# Fitting a helical minibinder to the strand surface of a viral coil containing protein

The surface covered by this binder was a set of strands and adjoining loops on a viral coil containing protein, where exposed tyrosines and isoleucines lay among polar and acidic side chains. The binder was an 81-residue miniprotein that faced this patch with two helices. All structures and binding effects described here were computed, and confirming them would take experiments.

Target sequence: MDNITATLRNWYPVQCTNKEMVIYGACYGDIHERFPDGEIIHTSGVKNRPLKEGDVIKTRNSKYLLGKKAD

Starting binder: SEGFTESEVRFIVSLLNALVKKYGLSVEGAFKVLEAFHEAEEENKKSFEEIEPKVIEFLKKEFGIKDPEELFEEVKKKYAN

Predicted starting complex, target first:
């Protein structure tokens, strides 16, 4: 909910290890102004789980709202 | 396979952003290139350097990019230092 760091559009999860994945996405609305809108980023490792549009992914330093998934 | 290392993930992201910024690919197009990397890794279980030619061919065929090898070398130099 509150304090979403940014939205990831076109997000694409890939398994990094048995237990963790990273999520690629186009970053929008970054409240810390680290990335311009549309910049492609990857998250730090997060625990493997099913993901859907509207989920909030908590990483070490950020909370990302998932928009539309990559086709 | 276990997928790409973190440094390989960073290289891929740098390459995708360069494709968008320098060659004018859409974000959707850049993510098709991302899929090409991961599909090639899954199918072949080869080193990153062995996957690279497959993605270079994909860039030429699907996006008409003339010399994607130069972009790969540019991005590699940033990560070699």
């Amino acid at each position: 909910m509150d304090n979403i760091t940014a939205t990831l559009r076109n997000w694409y999860p890939v398994q990094c290890t048995n237990k963790e994945m990273v999520i690629y996405g186009a970053c929008y609305g970054d409240i810390h102004e680290r990335f311009p809108d549309g910049e492609i980023i990857h998250t730090s490792g997060v625990k493997n789980r099913p993901l859907k549009e509207g989920d909030v992914i908590k990483t070490r330093n950020s909370k990302y709202l998932l928009g539309k998934k990559a086709d | 396979s276990e997928g790409f290392t973190e440094s390989e993930v960073r290289f891929i992201v740098s390459l995708l952003n360069a494709l968008v910024k320098k060659y004018g690919l859409s974000v959707e197009g850049a993510f098709k290139v991302l899929e090409a990397f991961h599909e090639a890794e899954e199918e072949n279980k080869k080193s990153f350097e062995e996957i690279e030619p497959k993605v270079i061919e994909f860039l030429k065929k699907e996006f008409g990019i003339k010399d994607p090898e130069e972009l790969f070398e540019e991005v590699k130099k940033k990560y070699a230092n």

In the starting model, the binder's first helix laid V9, V13 and L16 across target Y24 and I40 to H42, while its N17 and K21 reached target E39. The second helix brought V27, F31, L34, E35 and H38 against the region around target N10, Y12 and Y24. Each candidate was compared with the working design, meaning the best sequence up to that point.

## The central patch around target Y24 and I40

E2A/V13I/F31L was disfavored by the calculation. Binder F31, on the second helix, had rested against target N10, Y12, Y24, G25 and I40, whereas leucine reached only N10. Binder I13 kept the valine's partners, and loop position 2 remained marginal. Losing the ring's broad coverage seemed the likeliest cause, although the substitutions were not separated.

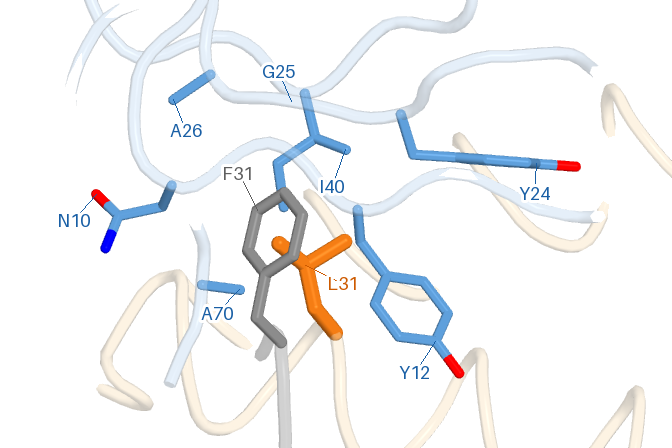
Binder F31L is shown near target N10, Y12, Y24 and I40, with the old side chain gray, the new one orange and target residues blue. Each close-up shows one of several predicted models, with close polar atoms joined by dashes; only those that persist from model to model count as bonds in the text.

E2W/L16T was strongly disfavored. Tryptophan in the binder's N-terminal loop only grazed target C16 and T17. On the first helix, L16 had leaned on target I40, but the shorter, more polar threonine found no stable partner. The salt bridge from binder K21 to target E39 also disappeared. Binder V13 and A30 picked up contact with target I40, apparently without compensating.

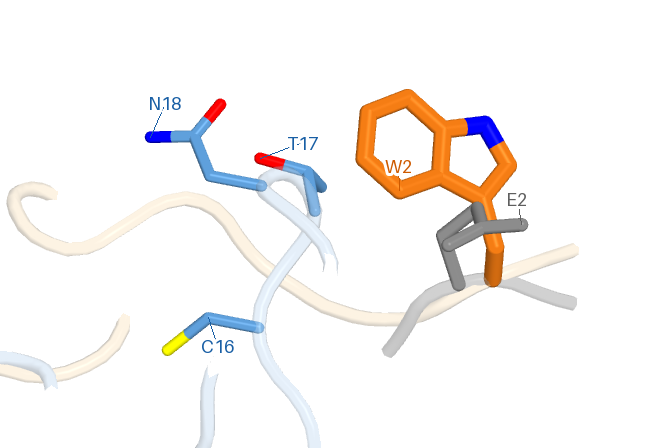
Binder E2W is shown beside target C16, T17 and N18.

With V13T/A30E, the result was strongly disfavored, and the binder could not be placed reliably. Binder V13 had touched target Y24, I41 and H42, while binder A30 sat at the edge of target I40. Putting a carboxylate beside that hydrophobic side chain could be costly, but there were no dependable new contacts to check this against.

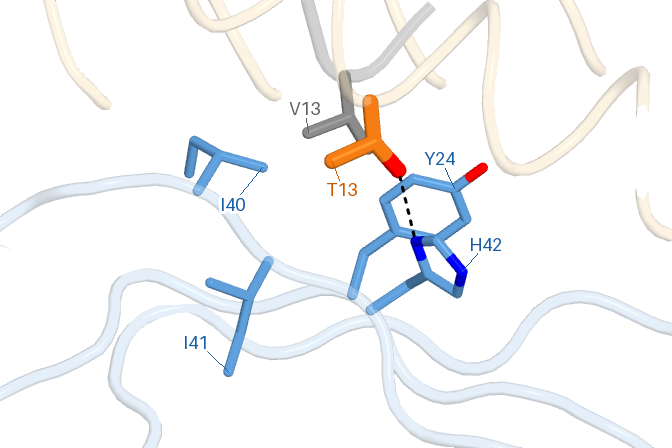
Binder V13T appears with target Y24, I40, I41 and H42.

V13W/F31Y/L34W was heavily disfavored and gave no trustworthy bound arrangement. All three original binder side chains had converged on target Y24. Enlarging them together may have overfilled the space between the helices and the strands.

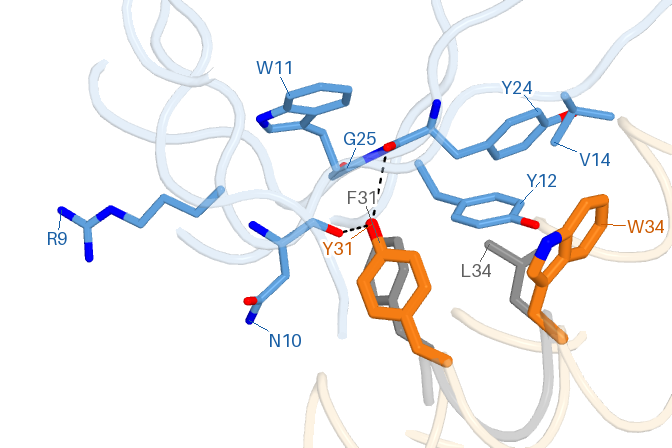
Binder F31Y and L34W are drawn with target N10, Y12, V14 and Y24.

V27I/A30M/E35I, all on the second helix, came out disfavored. Binder I27 and I35 kept their predecessors' partners, target N10 and Y12 respectively. Methionine at position 30 settled onto target I40, but binder L16 lost that same contact, and the salt bridge to target E39 broke. The longer side chain may have competed with the first helix for room.

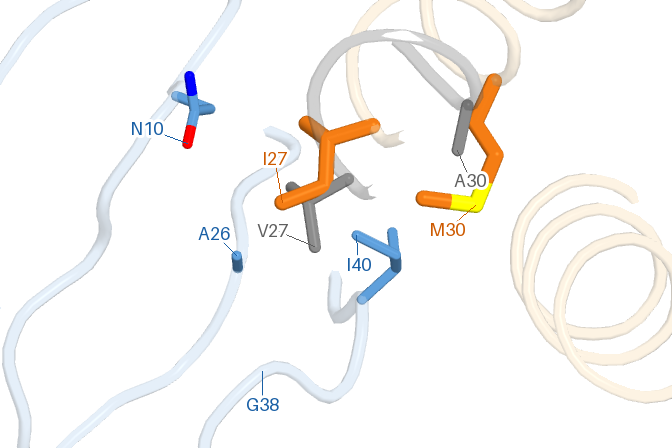
Binder V27I and A30M are shown near target N10, A26, G38 and I40.

## The flanks at target E39 and Y12

N17Q/F31Y was disfavored by the calculation. On the first helix, glutamine preserved the asparagine's hydrogen bonds to target E39 and the I40 backbone, but no longer nestled against I40. Binder Y31 hydrogen-bonded to the backbone of target N10 and A26 while giving up packing against Y12, Y24, G25 and I40. Polar groups must shed water to pair up, so the new bonds may not have repaid the lost burial.

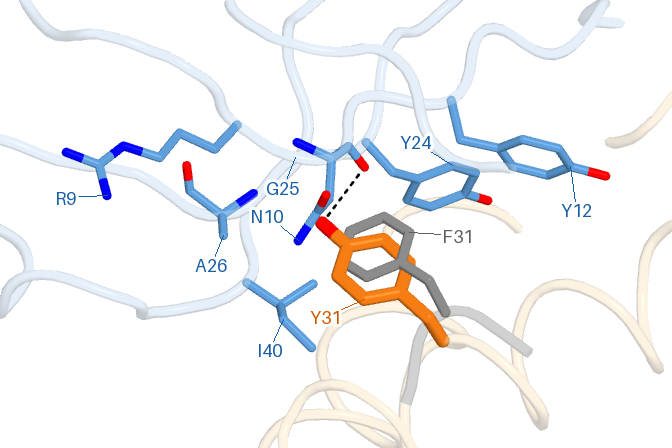
Binder F31Y appears among target N10, Y12, Y24, A26 and I40.

N17I/E28R was strongly disfavored, leaving the binder's position uncertain. Isoleucine could not supply the side-chain hydrogen bonds of binder N17, and arginine reversed the charge of a second-helix residue that had only brushed target N10. Which change mattered more was unresolved.

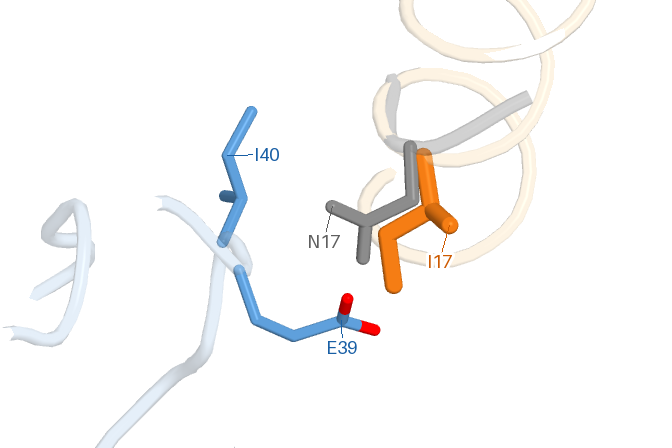
Binder N17I is shown near target E39 and I40, with the variant laid onto the earlier design's pose.

V9A/E35N proved disfavored. Binder V9 had spanned target Y24 and H42, and alanine retained only H42. Binder N35 added a hydrogen bond to target Y12, but binder F31 lost its contact with that ring. Thinner packing on the tyrosines was a plausible explanation, and the starting sequence remained the working design.

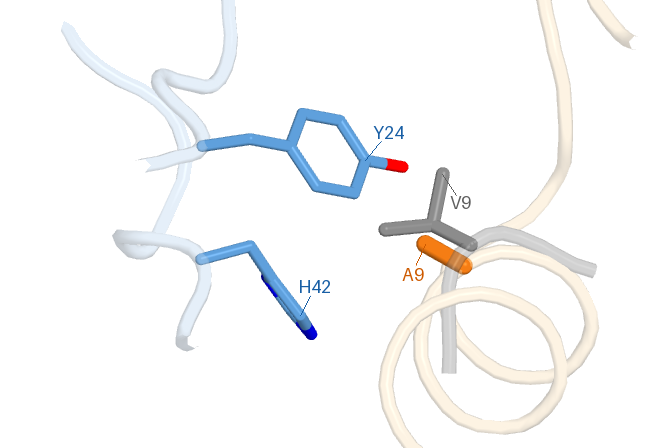
Binder V9A is drawn beside target Y24 and H42.

N17W/E35K was strongly favored by the calculation and became the working design. Tryptophan traded the asparagine's hydrogen bonds for packing along target G38, E39 and I40. Lysine kept contact with target Y12 and also reached D71, hydrogen-bonding to its backbone; a positive side chain should suit that acidic neighbor better than glutamate did.

Elsewhere, binder F4 formed backbone-to-backbone hydrogen bonds with target Q15 and T17, and binder V9 exchanged packing on target Y24 for a hydrogen bond from its own backbone. The salt bridge to target E39 was lost. Because the substitutions arrived together, neither could be credited alone.

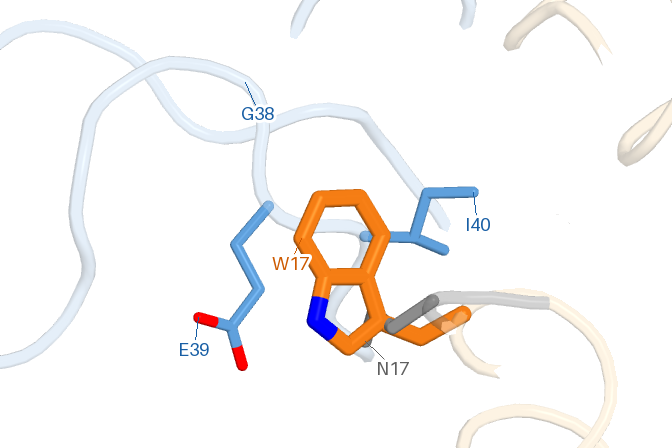
Binder N17W is shown with target G38, E39 and I40.

## The binder's N-terminal loop and first helix

E2D/V20I was strongly disfavored against the new working design. Binder E2 had by then acquired a backbone hydrogen bond with target T17, whereas aspartate only skimmed Q15 to T17. Binder I20, on the first helix, made fuller contact with target I40 than valine had. A loosened loop or crowding around I40 might have contributed, but the contacts did not readily explain so large a decline.

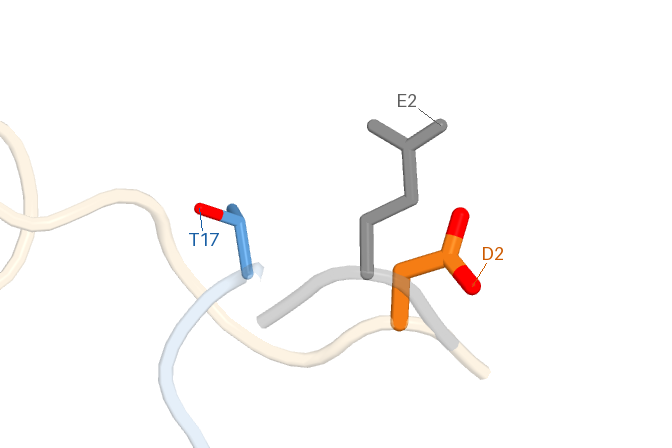
Binder E2D appears next to target T17.

G3L/F4H/W17R was disfavored. In the loop, binder L3 stayed peripheral, while H4 gained contacts with target V14 and Y24 and kept the backbone bond to Q15 but not T17. Binder R17 formed a salt bridge with target E39 and a hydrogen bond to the I40 backbone, but lacked the tryptophan's reach to G38. Even with binder K21 also pairing with target E39, the added charge complementarity evidently fell short of offsetting the other changes.

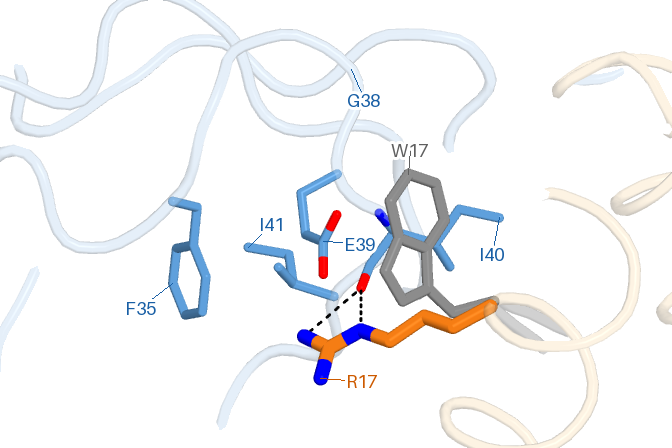
Binder W17R is drawn near target G38, E39, I40 and I41.

V13T/W17N/V27I was favored and carried forward, with K35 retained. Binder T13 had narrower packing than valine, keeping target I41, but it added a hydrogen bond to H42. The restored N17 bonded to the target I40 backbone again, and binder I27 extended from target N10 to A26 and G38.

Tryptophan at position 17 was therefore dispensable in this setting. V13T and V27I had each appeared in a disfavored candidate that also replaced binder A30. That cast suspicion on the A30 substitutions, although the background sequence differed too.

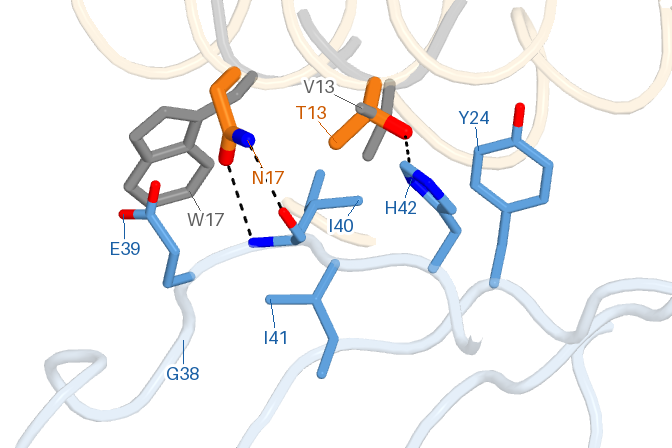
Binder V13T and W17N are shown with target Y24, E39, I40, I41 and H42.

F4H/L16E came out strongly disfavored. Binder H4 preserved the loop's backbone bonds and added a hydrogen bond to target Y24, while binder V9 lost its own bond to that tyrosine. Binder E16 still lay against target I40, but now brought a charge to a hydrophobic surface. The cost of desolvating it was a reasonable suspect, consistent with the earlier result involving polar L16T.

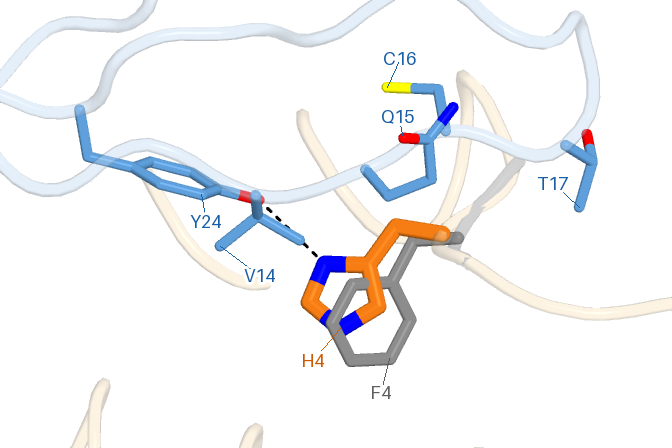
Binder F4H appears alongside target V14, Q15, T17 and Y24.

## Along the binder's second helix

V9L/F31M/K32A was neither favored nor disfavored, so the working design stood. Binder L9 kept the valine's contacts with target V22, Y24 and H42, and position 32 had no lasting partner either way. Binder M31 held target N10, Y24 and A70 but released Y12, G25 and I40. New hydrogen bonds from binder T13 to target Y24 and from binder N17 to target E39 may have compensated. In this combination, position 31 did not need an aromatic ring.

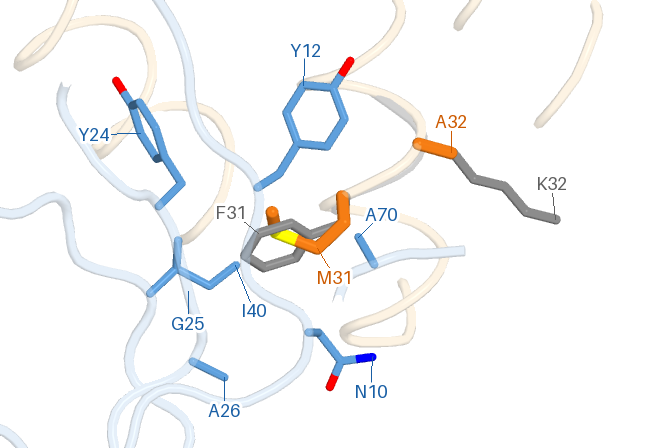
Binder F31M and K32A are drawn with target N10, Y12, Y24, I40 and A70.

F4L/A30R/F31T was heavily disfavored by the calculation. Binder L4 maintained the loop's contacts. Binder R30 reached target I40 and the G38 backbone, while binder I27 lost target A26 and G38. Threonine at position 31 hydrogen-bonded to target N10 and touched A70, but left both tyrosines, G25 and I40. Lost hydrophobic coverage and bulk at position 30 could both have contributed.

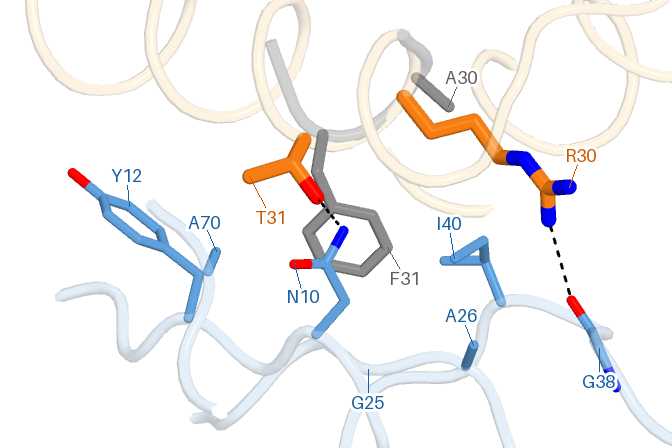
Binder F31T and A30R are shown near target N10, Y12, G38, I40 and A70.

E41M/E42Q made no appreciable difference to the calculation and was not kept. Neither binder position engaged the target steadily before or after, which fitted the neutral result.

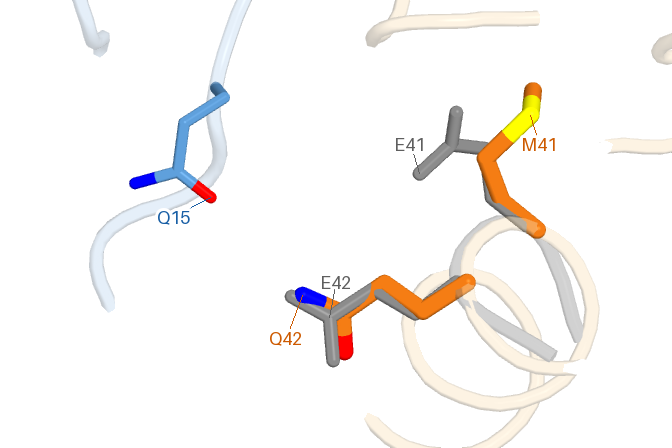
Binder E41M and E42Q appear with target Q15.

H38N/E42Q came out about level with the working design and was not adopted. Asparagine reproduced the histidine's hydrogen bond to target Y12 and its packing against Y12 and V14, suggesting that a smaller polar side chain could do the same job. Binder Q42 stayed out of contact, while binder I27 shifted from target A26 and G38 to I40.

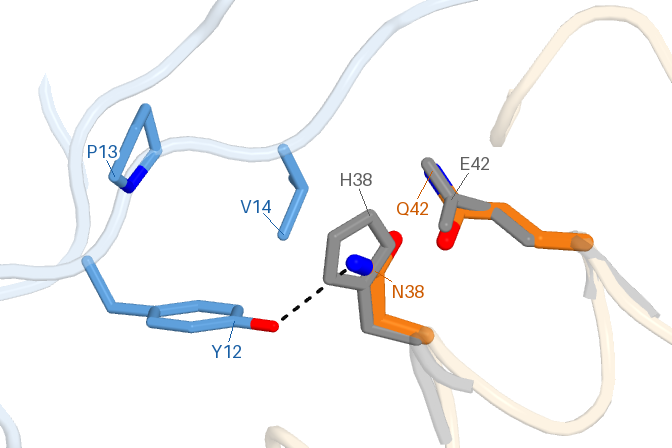
Binder H38N and E42Q are drawn near target Y12, P13 and V14.

## The whole interface

The best design overall came from the V13T/W17N/V27I candidate. Its net difference from the start was V13T/V27I/E35K, it was strongly favored over that sequence, and its interface was predicted with confidence.

Final binder: SEGFTESEVRFITSLLNALVKKYGLSIEGAFKVLKAFHEAEEENKKSFEEIEPKVIEFLKKEFGIKDPEELFEEVKKKYAN

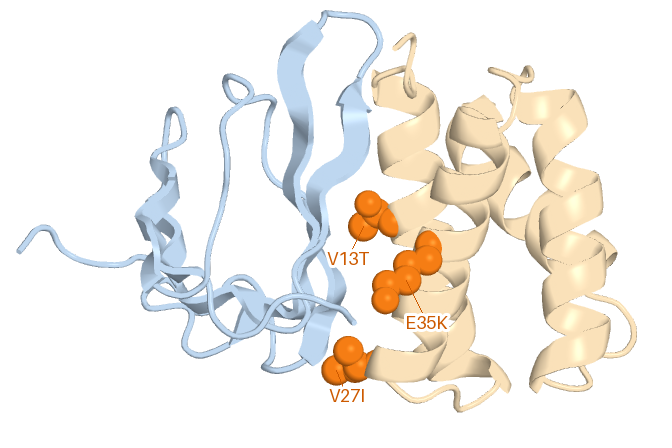
The final complex is shown with the target pale blue, the binder pale orange and the side chains that differ from the start as orange spheres.

The predictions favored a hydrophobic center, with binder F31 and L34 over target Y12 and Y24, binder V9 and I12 against Y24, and binder L16 on target I40. Leucine at position 9 and methionine at 31 were tolerated together. Around that center, the preferred binder combined a small hydrogen-bonding T13 facing target H42, N17 bonded to the target I40 backbone, a branched I27 near target N10 and A26, and K35 beside target Y12. Binder position 38 accepted histidine or asparagine, and the loop backbone at binder F4 paired with target Q15 and T17.

The calculations went against candidates with polar replacements for binder L16, larger residues at A30, alanine at position 9, leucine, tyrosine or threonine at 31, or several enlarged aromatics at once. Since these changes always came with others, they were warnings rather than isolated effects. On the whole, the predictions favored keeping the target's tyrosines and I40 covered without crowding, and extra hydrogen bonds or salt bridges were no reliable substitute for that fit.